Designing a minibinder for ribosome-binding factor A

The target is ribosome-binding factor A from the Bacteroidota/Chlorobiota group, with this sequence: MGHRVERLASQIKDELSMIMLLKYSNSPFGMITITGVRLTADLRLAKVYFSVFERTKRKEALEKVNNDTPAIRHELASKIRVRFMPELRFYIDDTADQVEKIEKLLKEIHKNDNQVGNELSGN

The starting design is a 74-residue minibinder: QLFEVKPKGVSAKDFKPKVVEYKGYTLYFNPPIKHRGRYRVFLQVNPAEGVENISFEEAKKVAEELGFELFPLQ

The site on the target includes D14, S17, M18, L21, L22, Y24 and K57 in helices, T33 in a strand, and S25, N26, S27, P28, G30, M31, F53 and E54 in loops. The binder meets it mostly with residues on its strands. All structures and binding effects described here are predicted by computation, and none is measured.

Each candidate carries one or more substitutions in the binder and is compared with the working design, meaning the highest-ranked sequence up to that point. At first, that is the starting design.

Q: What does Y28→K do in the binder's third strand?

A: It comes out behind in the prediction and is not kept. Y28 lies against the target's G30, M31 and F53 and hydrogen-bonds to its E54, while lysine holds on to M31 alone. A positive charge might seem a good partner for E54, but no such pairing appears. The thin, flexible chain probably cannot replace a flat ring with a hydroxyl at its tip.

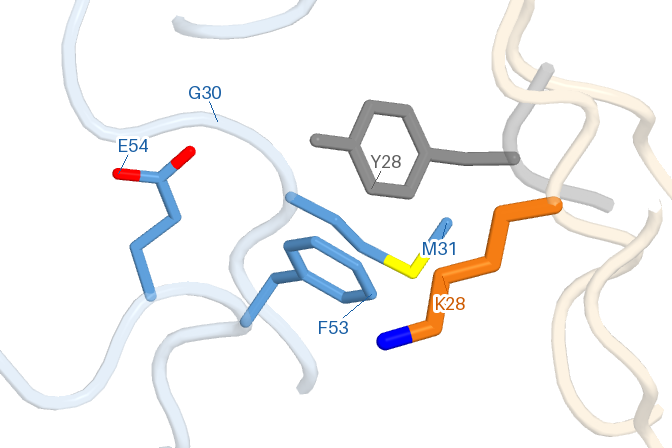
Y28→K beside the target's G30, M31, F53 and E54, with the old side chain in gray, the new one in orange and target residues in blue. These views use one predicted model apiece and draw its polar contacts as dashes; the text goes by what most predictions agree on, which may be fewer bonds.

Q: How does I33→H fare in the fourth strand?

A: The prediction is about level, so I33 stays. Isoleucine rests on the target's S17, and histidine reaches M18 as well, but the binder's P31 loses touch with the target's T33. The gain and the loss may cancel.

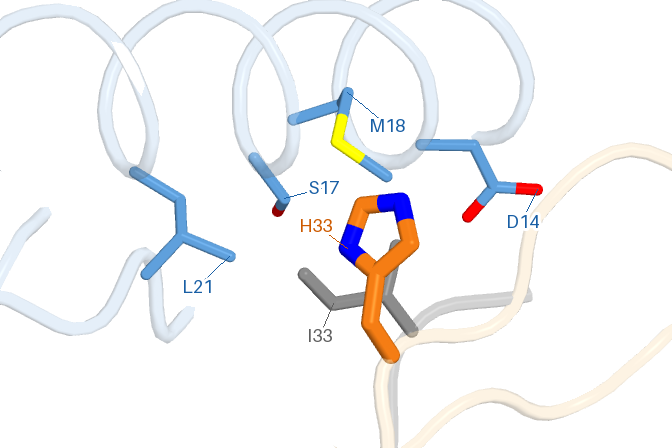
I33→H with the target's D14, S17, M18 and L21.

Q: What happens with L2→E in the first strand?

A: This candidate falls behind in the prediction. Leucine sits against the target's L21 and S25, and glutamate keeps only S25. A carboxylate prefers water to the greasy side chain of L21, which likely explains the retreat. L2 is retained.

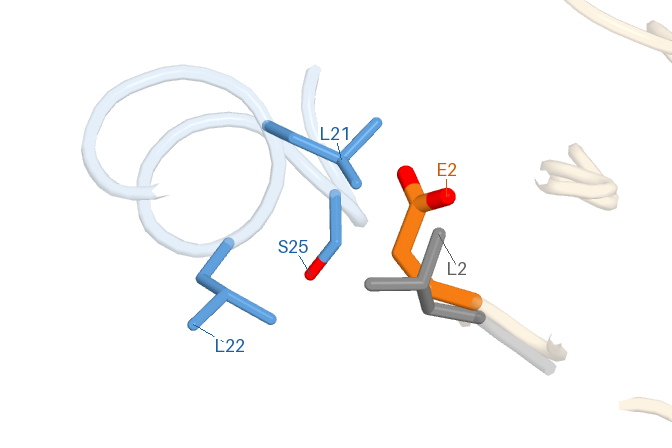
L2→E near the target's L21, L22 and S25.

Q: And L2→F, at the same position?

A: It also comes out behind in the prediction and is dropped. Phenylalanine touches the target's L21 and S25 just as leucine does, so the contacts alone do not explain the result. A rigid ring may fit this spot less well than a smaller, branched chain.

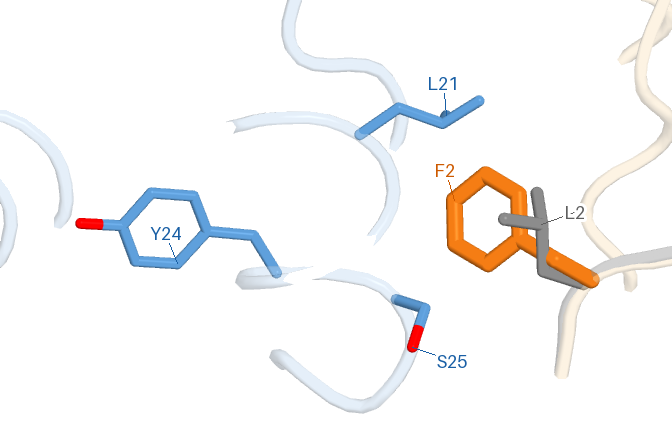
L2→F with the target's L21, Y24 and S25, the old binder overlaid on the new pose.

Q: What about L2→W?

A: The prediction puts it far behind, and L2 stays. Where leucine meets the target's L21 and S25, the tryptophan variant has no reliable modelled placement, so its contacts cannot be read. Taken with the phenylalanine result, this suggests limited room at position 2.

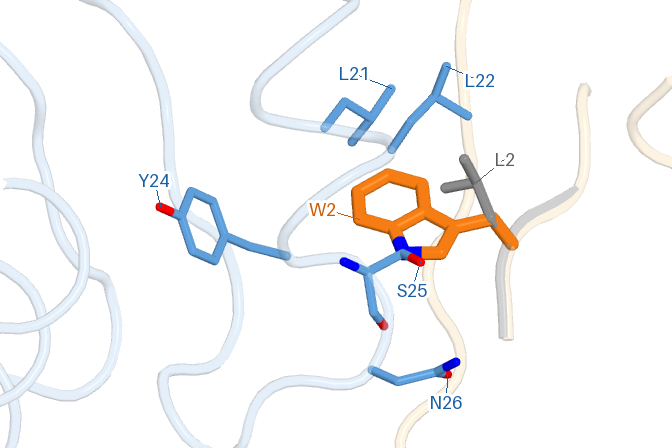
L2→W overlaid on the earlier design's pose, with the target's L21, L22, Y24, S25 and N26.

Q: What does H35→W do in the fourth strand?

A: It makes little difference to the prediction and is not adopted. Both side chains hydrogen-bond to the target's E15 and lean on its M18. Each has an aromatic ring with an NH donor, so tryptophan can plausibly do the same job, with no evident return on its extra size.

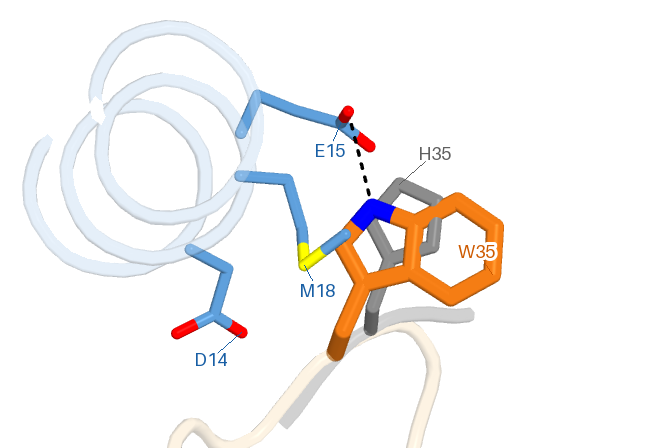
H35→W alongside the target's D14, E15 and M18.

Q: How does R40→L fare in the fifth strand?

A: It lands far behind in the prediction, and R40 remains. Arginine only grazes the target's M18, yet with leucine the complex can no longer be modelled with confidence. So faint a contact does not account for the loss. The arginine may matter through its charge or by supporting the binder's own structure.

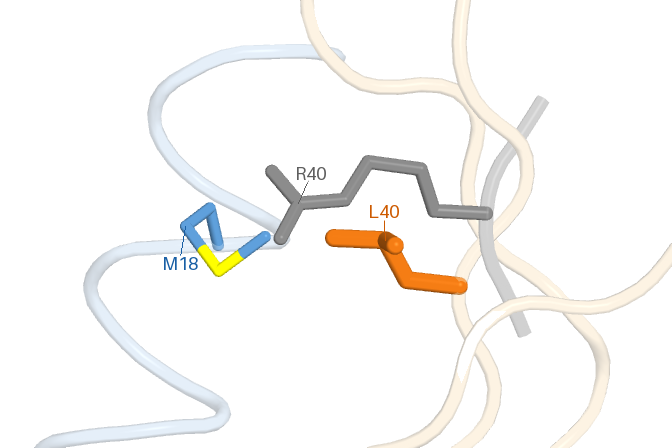
R40→L and the target's M18.

Q: What follows from Q1→M, at the start of the first strand?

A: The candidate comes out ahead in the prediction and becomes the working design. Position 1 makes a backbone hydrogen bond to the target's N26 both before and after. That bond needs no particular side chain, and the contact gives no clear reason for the advantage of methionine.

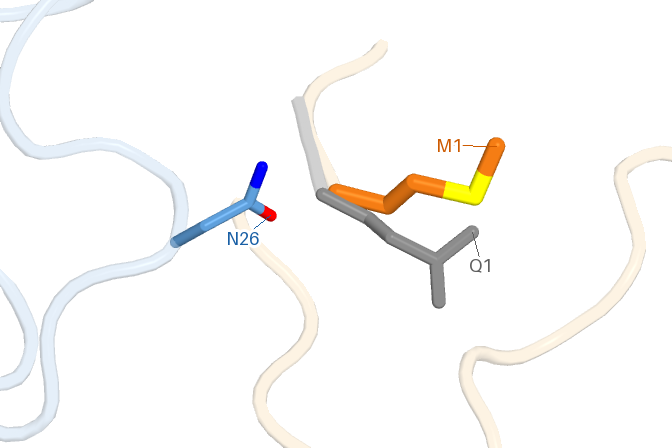
Q1→M by the target's N26, the old binder overlaid on the new pose.

Q: With M1 in place, what does Y28→W do?

A: It trails the working design in the prediction, so Y28 stays. Tyrosine here lies on the target's G30 and M31 and hydrogen-bonds to E54. Tryptophan spreads over G30, M31, F53 and E54 but gives up that bond, and the binder's N46 loses its hydrogen bond to the backbone of the target's S27. Both lysine and tryptophan lack the bond to E54, which suggests that the tyrosine hydroxyl is worth more than broader coverage.

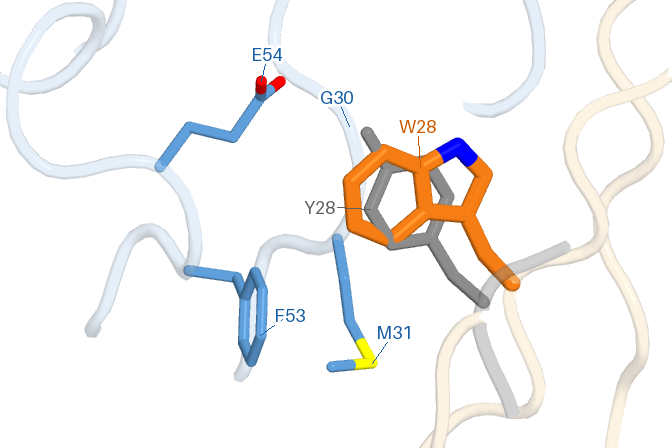
Y28→W with the target's G30, M31, F53 and E54.

Q: What if L2→R and Y28→W are made together?

A: The pair comes out far behind in the prediction, and neither is kept. L2 nestles against the target's L21, L22 and S25, and Y28 holds G30, M31 and E54, but the variant's position on the target is too uncertain to assign contacts. Y28→W is already unfavorable alone. A long, charged arginine beside the target's leucines plausibly adds to the damage, although it is not tested separately.

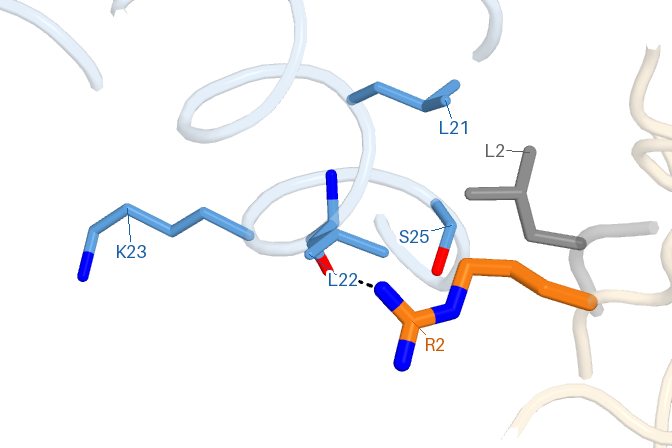
L2→R near the target's L21, L22, K23 and S25.

Q: How does F29→W fare in the third strand?

A: In the prediction it comes out behind, and F29 is retained. Either ring merely brushes the target's M31, so the interface offers no explanation. The larger ring may be harder to accommodate within the binder itself.

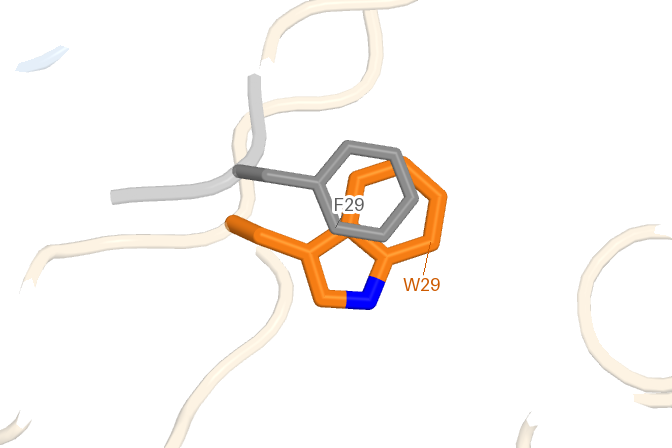
F29→W, with no target residue close enough to be drawn.

Q: What does R36→K do in a binder loop?

A: The prediction is essentially unchanged, and R36 stays. Arginine and lysine both form a salt bridge with the target's E15. A positive charge on a long side chain seems to be enough for this pairing.

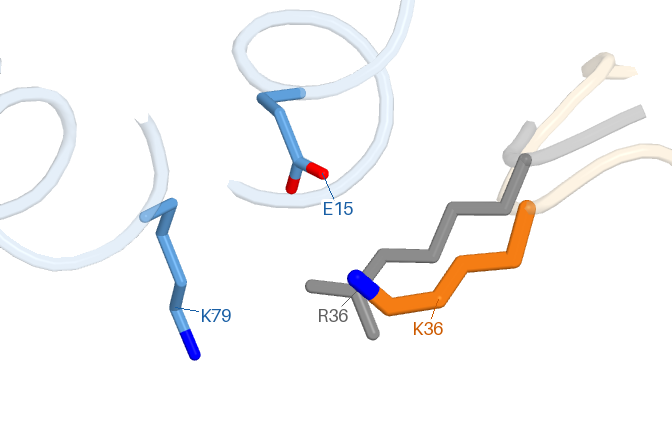
R36→K with the target's E15 and K79.

Q: What happens with V19→E in the second strand?

A: This one drops far behind in the prediction and is discarded. Valine rests against the target's F53, and glutamate still does. The likely trouble is chemical: a negative charge now lies against a nonpolar ring, close to the target's own acidic E54. A contact can persist while becoming much less suitable.

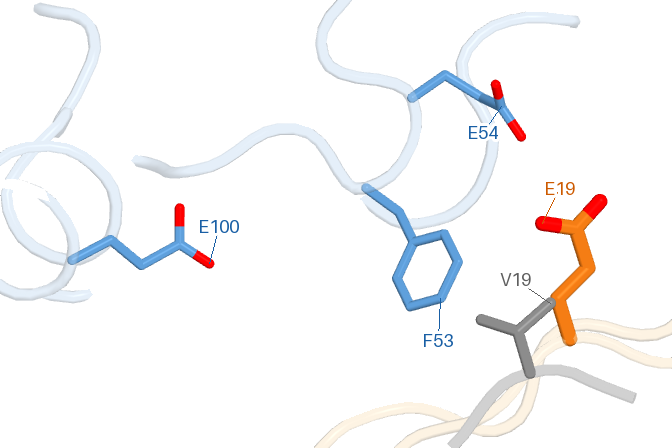
V19→E near the target's F53, E54 and E100.

Q: How does N30→S fare in the loop after the third strand?

A: It moves ahead in the prediction, and S30 joins M1 in the working design. Serine touches the target's M31 as asparagine does. Meanwhile the binder's Q44 gives up a hydrogen bond to the backbone of the target's G30 and settles against M31. The smaller side chain may let the surfaces fit together more comfortably around that methionine.

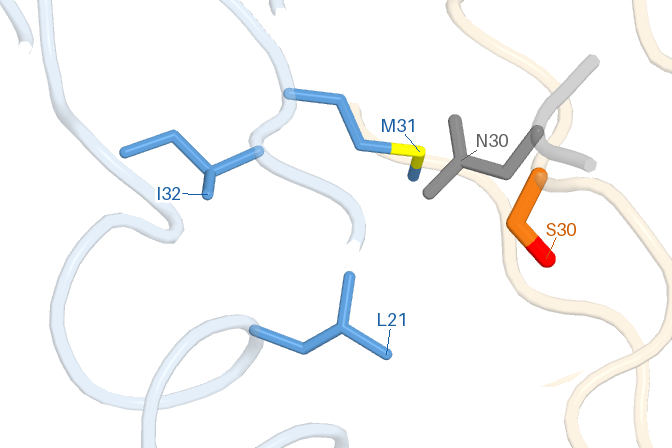
N30→S with the target's L21, M31 and I32.

Q: What comes of combining L2→F with R40→F?

A: The prediction places the combination far behind, so both are dropped. F2 keeps leucine's contacts with the target's L21, L22 and S25. F40 has no lasting contact, whereas arginine skims the target's M18, and the binder's H35 comes away from the target's D14. L2→F is unfavorable alone in an earlier design, so the loss cannot be assigned wholly to position 40. Still, both candidates with a hydrophobic replacement for R40 do very poorly.

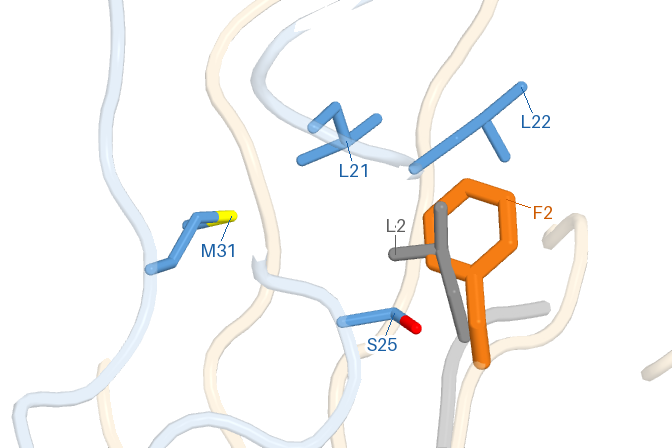
L2→F beside the target's L21, L22, S25 and M31.

Q: What does V19→M do in the second strand?

A: It comes out ahead in the prediction and is carried forward with M1 and S30. Valine reaches only the target's F53, while methionine extends to E54 too. A longer, flexible, uncharged chain can probably mold itself to the ring without the penalty suggested for glutamate.

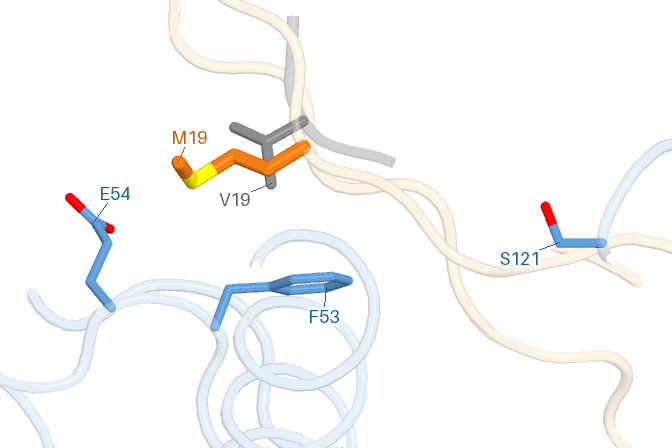
V19→M with the target's F53, E54 and S121.

Q: How does E49→K fare in a binder loop?

A: It comes out roughly even in the prediction, and E49 is left in place. Neither residue makes a persistent contact with the target, which is probably why reversing the charge matters so little.

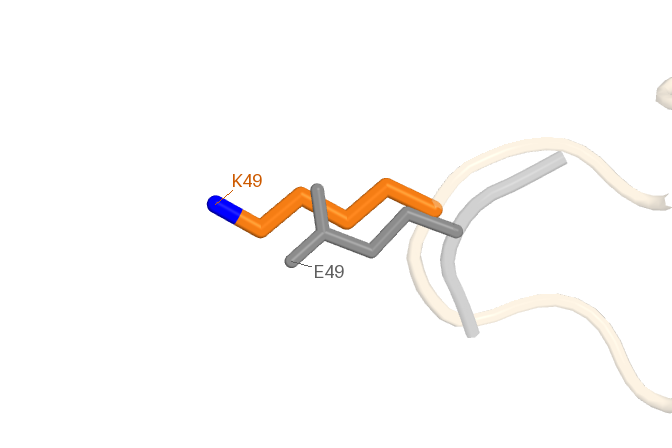
E49→K, with no target residue within drawing range.

Q: What happens when P31→A, in a loop, is paired with F42→Y, in the fifth strand?

A: Together they pull ahead in the prediction, and both enter the working design. Alanine only just reaches the target's T33, on which proline rests. Tyrosine keeps phenylalanine's contacts with the target's M18 and L21, and the binder's I33 gains M18. In exchange, the binder's M1 loses a backbone hydrogen bond with the target's S25, and the binder's L73 leaves the target's L22. Alanine may relax the loop, or tyrosine may suit a partly exposed spot, but neither is tested alone and the credit cannot be divided.

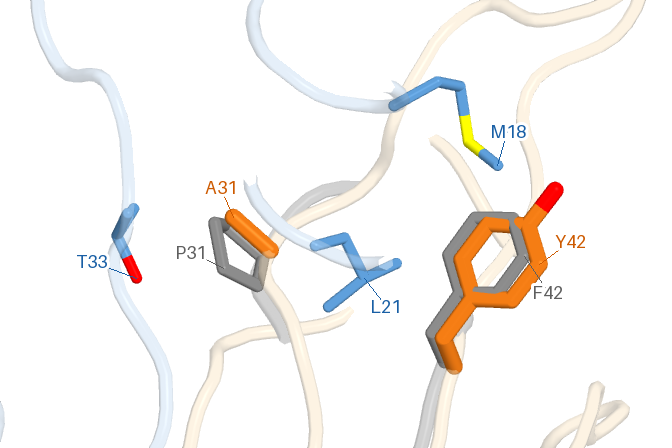
P31→A and F42→Y with the target's M18, L21 and T33.

Q: What do H35→L and Y42→V do together, in the fourth and fifth strands?

A: They come out far behind in the prediction, and H35 and Y42 stay. Leucine adds the target's S17 and L21 to histidine's contact with M18, but valine keeps only L21 and loses M18. The binder's I33 shifts from the target's S17 and M18 to T33, and the binder's Q44 loses a hydrogen bond to the backbone of the target's Y24. Exchanging both rings for aliphatic chains seems to disturb the fit along this helix, though either substitution could be the main cause.

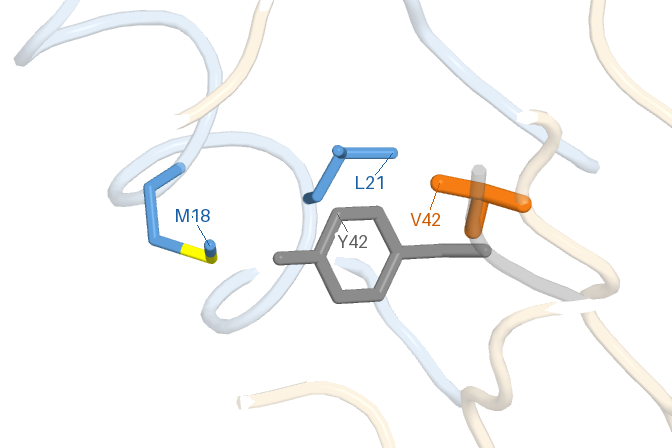
Y42→V next to the target's M18 and L21.

The best design overall carries Q1→M, V19→M, N30→S, P31→A and F42→Y. It comes out far ahead of the starting design in the prediction, and its interface is modelled with confidence. Its sequence is: MLFEVKPKGVSAKDFKPKMVEYKGYTLYFSAPIKHRGRYRVYLQVNPAEGVENISFEEAKKVAEELGFELFPLQ

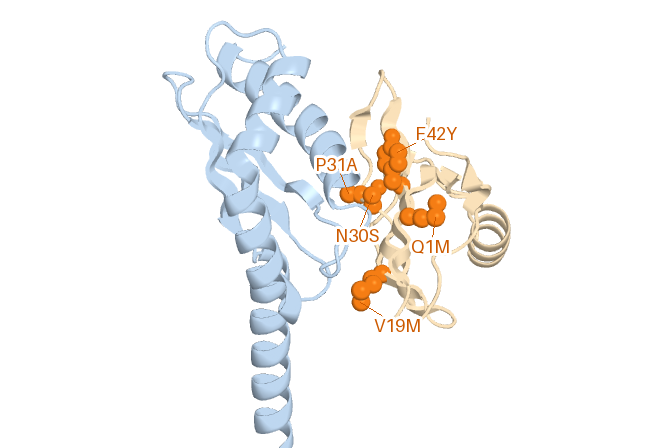
The whole final complex, with the target in pale blue, the binder in pale orange and the side chains that differ from the start as orange spheres.

What does this target want from a binder? On its helical patch of M18, L21 and L22, the predictions favor well-fitted, largely nonpolar side chains. Binder position 2 does best with leucine, ahead of both the charged and the aromatic alternatives. Aromatic residues at 35 and 42 cover M18, with I33 alongside, and there is some latitude: tryptophan is tolerated at 35 and histidine at 33.

Around the target's G30, M31, F53 and E54, the predictions favor tyrosine at binder position 28, offering both a ring and a hydrogen bond, uncharged methionine at 19 and a small serine at 30. The binder's M1, Q44 and N46 add hydrogen bonds along the target's stretch from Y24 to S27. Methionine is preferred to glutamine at 1 for reasons that remain unclear, and A31 and Y42 are supported only as a pair. Arginine and lysine serve about equally at 36, opposite the target's E15.

The predictions argue against charge at binder positions 2 and 19, large rings at 2, lysine or tryptophan at 28, tryptophan at 29, and exchanging the rings at 35 and 42 together for aliphatic chains. They also favor keeping R40 over a hydrophobic replacement, however little it appears to touch the target.